The target, a sulfotransferase domain-containing protein from Streptomyces (possibly a single domain of it): MLFLDRFRELAGDLGRSPRLTPHRAIEEWSEFVDDCTEGYEGTLFEYWDDVSIRSFLQRVIDDSVVRETPELEWFKSEIHRADEKFANLLDQGFEMKGGRGWWERKIPRIAGREMAENVKEQYGYEVDVI

The starting nanobody: EVQLVESGGGLVKPGGSLRLSCAASGFTISTYTMAWFRQAPGKEREFVSAILANGITYYADSVKGRFTISRDNAKNSLYLQMNSLRAEDTAVYYCAAADDERPPGKLEYWGQGTLVTVSS

A model of the two together, with the target as the first chain:
């Protein structure tokens, strides 16, 4: 009750659907990670927009009200499972300045053709194309 | 105060063209990432196009070759030229902006939207 109510409040405050649920948000992160495993399809702009769900999840984790709820440990555990998978995809030779969390500072080693072209154009860096 | 005001929406027949404008105030668009998003009835908001501070542009696959994003720094305005319009382009179009310090996916400012209807 308290966890879900606060989650919805944070979702609304941060521009997410008020109908978004904790399970759905975690699933969105996991699905995005799976997409990256196969080479993200789309532009680099769309990539950064999609990864922002993880920043939202961190805001929930760090929220003072949420930190008092019993659901926090489940929430963190589910997110960290996908986090481990994503961290293993990241190119260690590239790091972006100004990112807030580790998911915003690096990009996957492998990308779809369009994203890889965008990375080269915007950052002067080459990642592998699927 | 940051404001984004879209204009130029309307009713157009399939195959027609429209040019959307977004007038920005309270910040200088040349130093921000600017983007267009759209939301059709009953659907989630989706990415249309973006232009970065350094001039690099992005287009969703569904609009490539038909839509062109541009800006006029002197007028502090963003534009979307939409050609070869289709029924599936019917939506409310939103102008959005993000501080260039962050990855482009964190758009902080949004306009109220302008309606584009593509109908016979």
């Amino acid at each position: 009750m308290l966890f879900l109510d606060r989650f919805r409040e944070l979702a609304g405050d941060l521009g997410r659907s008020p109908r978004l649920t904790p399970h759905r948000a975690i699933e969105e992160w996991s699905e995005f990670v799976d997409d990256c495993t196969e080479g993200y399809e789309g532009t680099l702009f769309e990539y950064w927009d999609d990864v922002s769900i993880r920043s939202f999840l961190q805001r929930v984790i760090d929220d003072s009200v949420v930190r008092e709820t019993p659901e926090l440990e489940w929430f963190k555990s589910e997110i960290h499972r996908a986090d481990e998978k994503f961290a293993n995809l990241l190119d260690q030779g590239f790091e972006m300045k100004g990112g807030r969390g580790w998911w915003e500072r690096k990009i996957p080693r492998i990308a779809g053709r369009e994203m890889a072209e965008n990375v080269k154009e915007q950052y002067g860096y080459e990642v592998d194309v699927i | 105060e940051v404001q984004l005001v879209e204009s130029g929406g309307g009713l157009v027949k399939p195959g027609g063209s429209l040019r959307l404008s977004c007038a920005a105030s309270g910040f200088t668009i040349s130093t921000y990432t600017m983007a267009w998003f759209r939301q059709a009835p009953g659907k989630e908001r989706e990415f249309v196009s973006a232009i970065l501070a350094n001039g690099i542009t992005y287009y969703a696959d569904s609009v490539k070759g038909r839509f062109t994003i541009s800006r006029d720094n002197a007028k502090n305005s963003l534009y979307l030229q939409m050609n070869s319009l289709r029924a599936e382009d019917t939506a409310v179009y939103y102008c959005a902006a993000a501080d260039d310090e962050r990855p482009p996916g964190k758009l902080e400012y949004w306009g109220q939207g302008t309606l584009v209807t593509v109908s016979s």

The site is mostly helical. The target's F45 is surrounded by the binder's T33, F37, F47, A50, Y58, P104 and L107, while the target's W48 meets the CDR3 prolines P103 and P104. Around these aromatics runs a polar rim: CDR2 reaches the target's N118 and Q122, CDR3 passes its R100 loop, and framework K64 forms a salt bridge with its E114.

Numbering runs sequentially along each chain and follows no antibody scheme. All structures and binding changes come from computational prediction, with nothing measured at the bench. Each step mutates the template, meaning the best design so far, and is compared with it.

## Step 1: Y59F/L107I

Y59F/L107I is a poorer predicted binder. In the template, Y59 only grazes the target's T43 and E114, while L107 rests against its F45. Both mutations are conservative, removing a hydroxyl and moving a branch point, yet the variant cannot be placed reliably, so there are no new contacts to explain the loss.

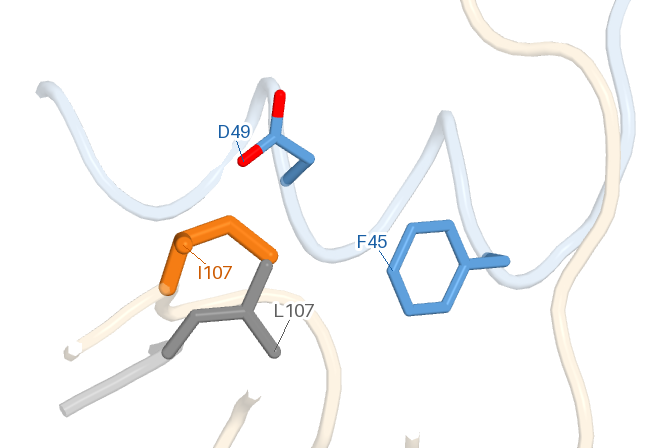
L107I beside the target's F45 and D49, with the old side chain gray, the new one orange and target residues blue. In every panel, a dashed line is a polar contact in that particular model; the discussion ignores those that don't recur across predictions.

## Step 2: A50I/P103I/G105Y

With A50I/P103I/G105Y, predicted affinity is lower. The template fits A50 against the target's F45 and P103 against its W48 and M96, with G105 skimming the surface. The variant has no dependable binding mode. Crowding or a reshaped CDR3 could be responsible, since all three side chains grow and the loop loses both a proline and a glycine.

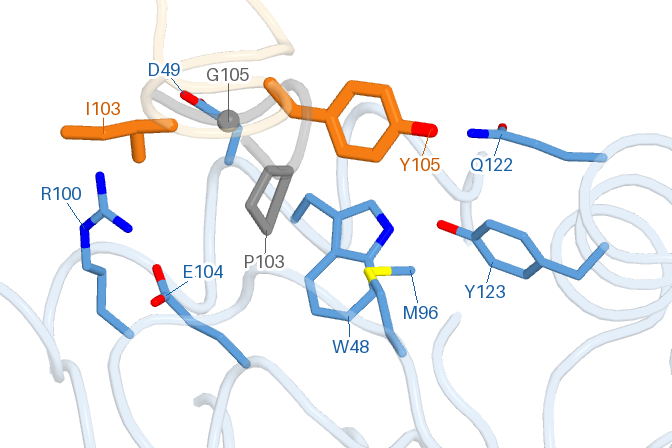
P103I and G105Y laid onto the template's pose, near target residues including W48, D49 and M96.

## Step 3: Y58F/R102E

Y58F/R102E is a better predicted binder and becomes the template. Binder position 58 gives up the target's L44 and a hydrogen bond to Q122, but keeps its ring on F45 and N118. In CDR3, R102 sits close to the target's like-charged R100, whereas E102 makes a backbone-to-backbone hydrogen bond with the target's G99 and a hydrogen bond to Y123.

The binder's A35 also reaches the target's F45, and its D61 engages the target's E114. Relief of charge repulsion is a plausible cause of the gain, though neither mutation is tested alone.

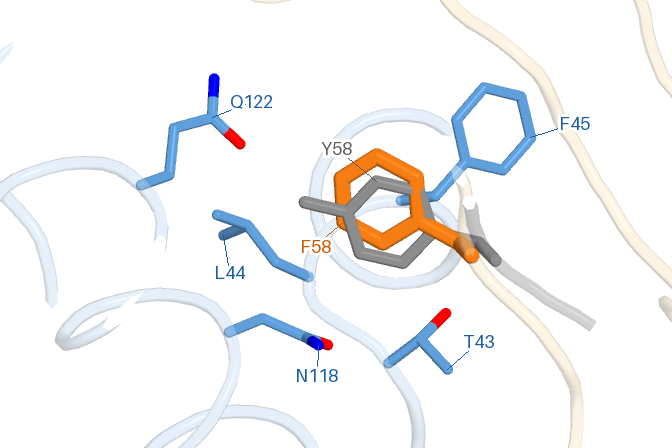
Y58F among the target's T43, L44, F45, N118 and Q122.

## Step 4: E102K/L107F

E102K/L107F is predicted to be severely damaging. Lysine restores a positive charge where the binder's E102 bonds to the target's G99 and Y123, and phenylalanine enlarges a side chain that touches its F45. No convincing complex emerges, so renewed repulsion from the target's R100 is only an inference.

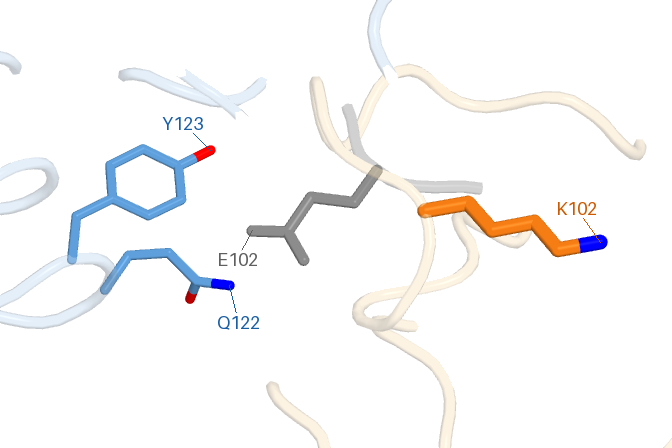
E102K with the target's Q122 and Y123.

## Step 5: A50G/L52K/L107I

A50G/L52K/L107I is inferior by the score. Glycine removes the methyl that meets the target's F45, K52 merely brushes its Q122, and I107 trades F45 for the target's D49. The binder's F58 also leaves F45, and its I56 leaves Q122. Uncovering F45 probably costs more than the new hydrogen bonds to the target's D49 and G15 return.

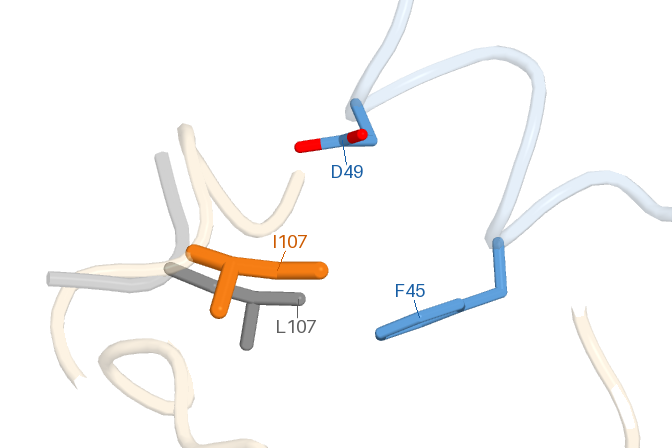
L107I shown with the target's F45 and D49.

## Step 6: F58V/P103A/L107D

By the model, F58V/P103A/L107D is far less likely to bind. The template holds the target's F45 with F58 and L107, and its W48, M96 and E104 with P103. The variant finds no settled position, plausibly because two nonpolar side chains shrink and a third becomes a carboxylate, which is costly to bury.

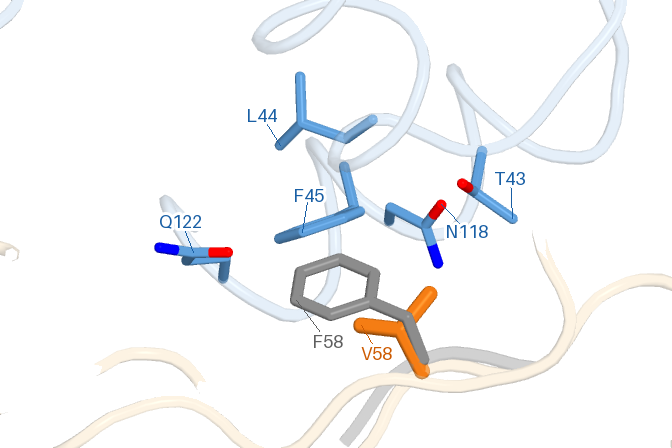
F58V overlaid on the template's pose, near target residues including F45 and N118.

## Step 7: F58M/L107N

Predicted affinity is much lower for F58M/L107N. Both original side chains lie against the target's F45. Methionine replaces a flat ring with a flexible chain, and asparagine replaces hydrocarbon with a polar amide. Both seem poorer partners for an aromatic, although the modelled complex is too uncertain to confirm it.

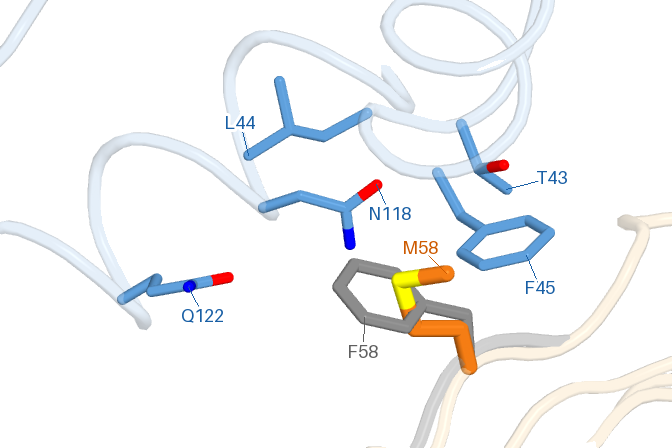
F58M superimposed on the template's pose, with target residues including L44, F45 and N118.

## Step 8: A50T/K106L/L107F

A50T/K106L/L107F is predicted to be damaging. Binder position 106 leaves the target's like-charged R16 and, as leucine, lies along its S52, S55, F56 and R59, while the binder's E108 gains a salt bridge to R59. T50 and F107 still touch the target's F45, but the binder's T33, A35 and F37 no longer do. The larger side chains may be lifting F45 out of its pocket, outweighing the gains at the rim.

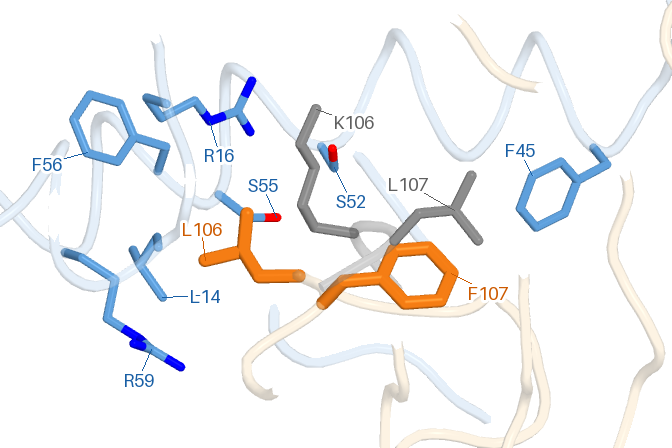
K106L and L107F with target residues including R16, F45, F56 and R59.

## Step 9: E102K/K106Y

E102K/K106Y makes a much poorer predicted binder. K102 loses the glutamate's hydrogen bonds to the target's G99 and Y123, and Y106 makes only glancing contacts. The nanobody shifts, bringing its F37 onto the target's D49 but parting its D61 from E114 and breaking its E101 salt bridge to R100. As in step 4, a cation at 102 appears ill suited to this region.

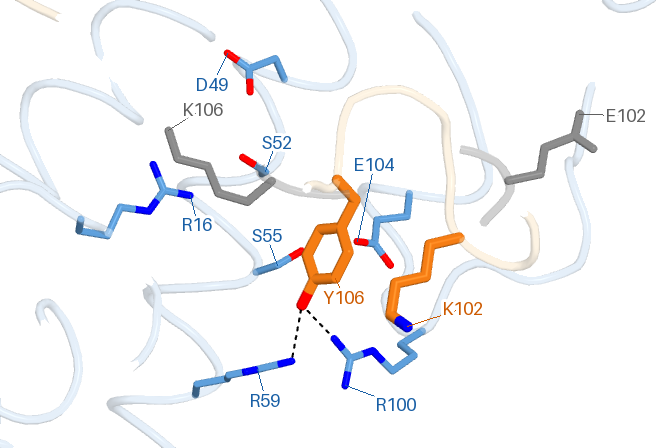
K106Y and E102K near target residues including S52, R59 and R100.

## Step 10: F58I/P104G/G105L

By the score, F58I/P104G/G105L is far inferior. It removes the F58 ring from the target's F45 and N118, and the P104 ring from its F45 and W48, while adding bulk at a glycine near its R100. The resulting arrangement is uncertain, but lost packing and a looser CDR3 are reasonable suspects.

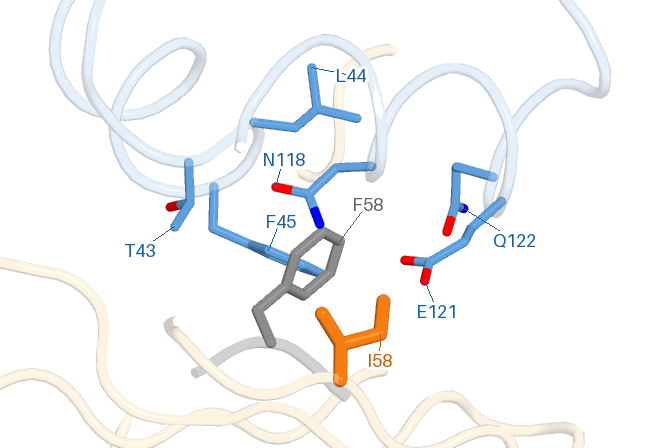
F58I among target residues including F45, N118 and Q122.

## Step 11: I56Y/G105S/K106Q

I56Y/G105S/K106Q is predicted to be advantageous and is carried forward as the template. Where I56 leans on the target's Q122, Y56 hydrogen-bonds to its N118 and E121 and lies against E121. S105 adds contact with the target's W48. Q106 exchanges lysine's close approach to the target's R16 for hydrogen bonds to S55 and R59, partners that suit a neutral amide.

The binder's L52 and F58 also close on W48, although its D61 loses the target's E114 and its P103 loses a backbone hydrogen bond to R100. Better polar pairing and fuller cover of W48 may both contribute; no single mutation can take the credit.

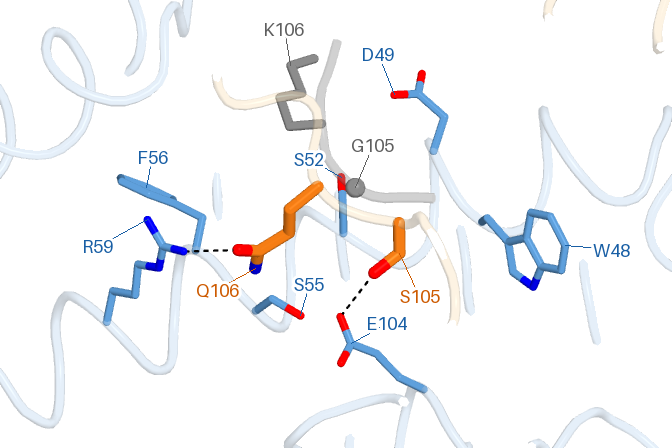
K106Q and G105S with target residues including W48, S55 and R59.

## Step 12: A50I/P104Y/Q106Y

For A50I/P104Y/Q106Y, predicted affinity is far lower. Large side chains replace the compact A50 and P104, which touch the target's F45 and W48 respectively, and the amide that bonds to its S55 and R59 is removed. Crowding seems likely, though there is no trustworthy placement to inspect.

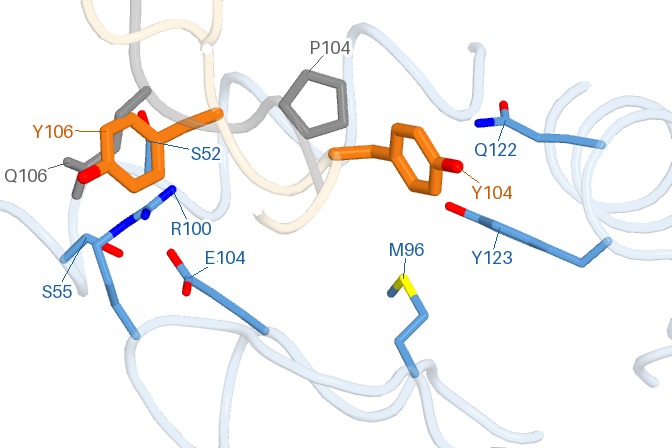
Q106Y and P104Y near target residues including S55, M96 and R100.

## Step 13: F58L/S105F

F58L/S105F is less likely to bind, according to the model. L58 keeps the target's T43, F45 and N118 but loses L44 and W48. F105 touches both F45 and W48, and contact with the target's E104 passes from the binder's P103 to P104. A ring gained at 105 may fail to replace the one lost at 58, or may itself disturb the loop.

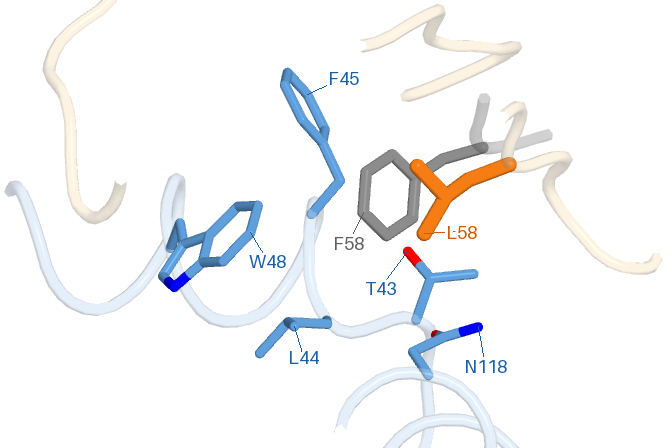
F58L against the target's T43, L44, F45, W48 and N118.

## Step 14: A35T/P104Y/S105D

A35T/P104Y/S105D is a far poorer predicted binder. In the template, A35 lines the pocket for the target's F45, while P104 and S105 cover its W48. The variant does not dock convincingly, perhaps because it brings extra bulk and a charge into a snug, nonpolar region.

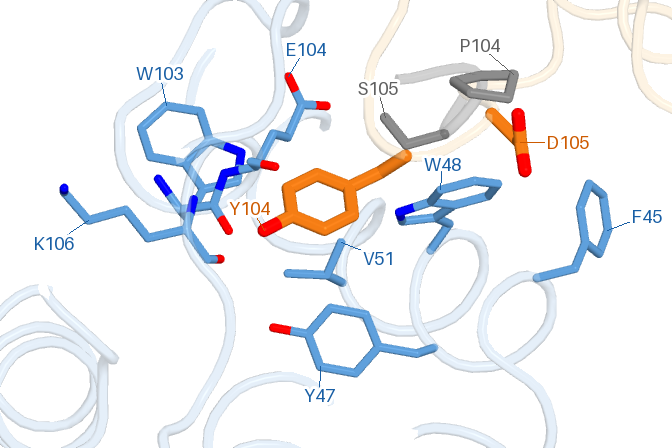
S105D and P104Y laid onto the template's pose, near target residues including F45, W48 and E104.

## Step 15: L52H/F58R/P104H

L52H/F58R/P104H is predicted to be highly damaging. All three original residues touch the target's W48, and F58 also spans its T43, L44, F45 and N118. Their replacements are more polar and harder to strip of water, which could explain why no clear binding mode appears.

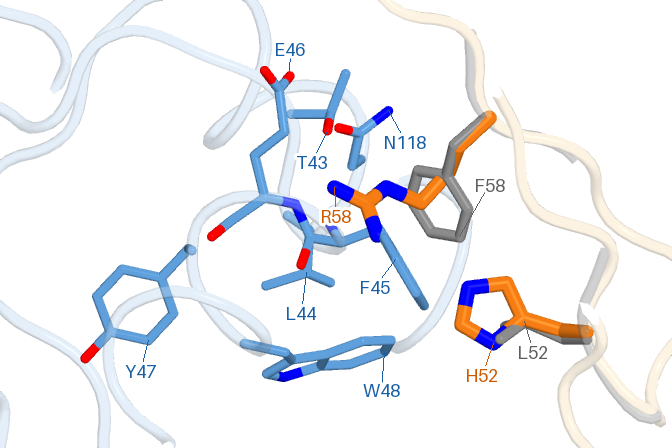
F58R and L52H overlaid on the template's pose, with target residues including F45, W48 and N118.

## Step 16: S105T/L107Y

S105T/L107Y is greatly inferior by the score. Threonine adds a methyl where S105 meets the target's W48, and tyrosine puts a ring and hydroxyl where L107 meets its F45. Space may be short at either position, but the variant's orientation is too doubtful to say which.

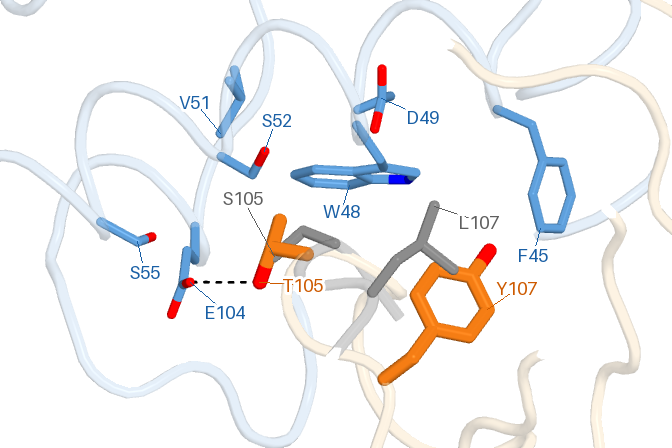
S105T and L107Y beside target residues including F45, W48 and D49.

## Step 17: L52H/F58L/S105I

The model finds L52H/F58L/S105I much less likely to bind. All three positions contact the target's W48 in the template, and the variant yields no reliable complex. F58L still allows a defined interface in step 13, so H52, I105 or the combination probably accounts for the larger loss.

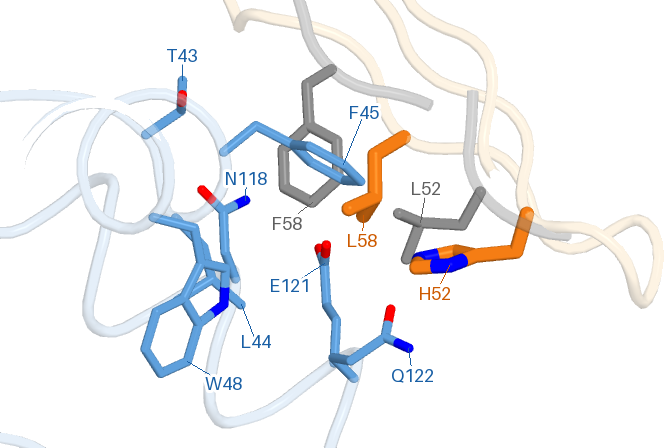
F58L and L52H among target residues including F45, W48 and N118.

## The final design and what the site favors

The best design comes from step 11 and carries I56Y/Y58F/R102E/G105S/K106Q. It is a far better predicted binder than the starting nanobody, although confidence in its modelled interface is moderate.

Its sequence: EVQLVESGGGLVKPGGSLRLSCAASGFTISTYTMAWFRQAPGKEREFVSAILANGYTFYADSVKGRFTISRDNAKNSLYLQMNSLRAEDTAVYYCAAADDEEPPSQLEYWGQGTLVTVSS

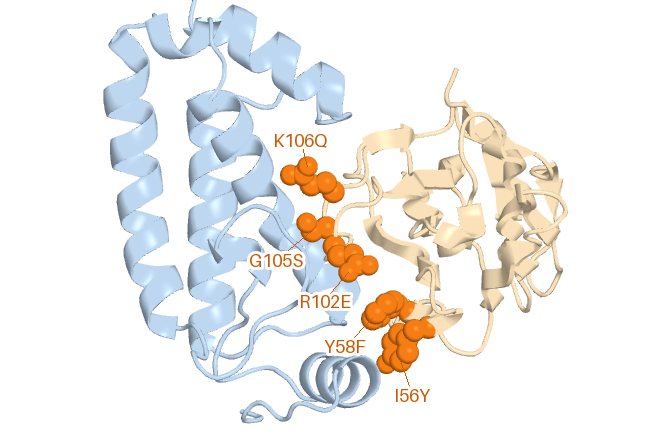
The final complex, with the target pale blue, the binder pale orange and side chains that differ from the start as orange spheres.

The predictions favor a close, largely nonpolar fit around the target's F45 and W48. The binder encloses F45 with small residues at 33, 35 and 50, phenylalanines at 37, 47 and 58, and leucine at 107. It covers W48 with L52, F58, the prolines at 103 and 104, and a small serine at 105.

At the rim, they favor matched polar groups: tyrosine at binder position 56 for the target's N118 and E121, glutamine at 106 for its S55 and R59, glutamates at 101 and 102 along its R100 loop, and lysine at 64 for its E114.

They disfavor a positive charge at binder position 102, loss of the ring at 58 or of either proline, resizing of A50, and replacement of L52 or L107. Because the mutations come in groups, these preferences are inferred from combinations. Taken together, they suggest that new rim contacts help when the packing around the target's two aromatics is preserved.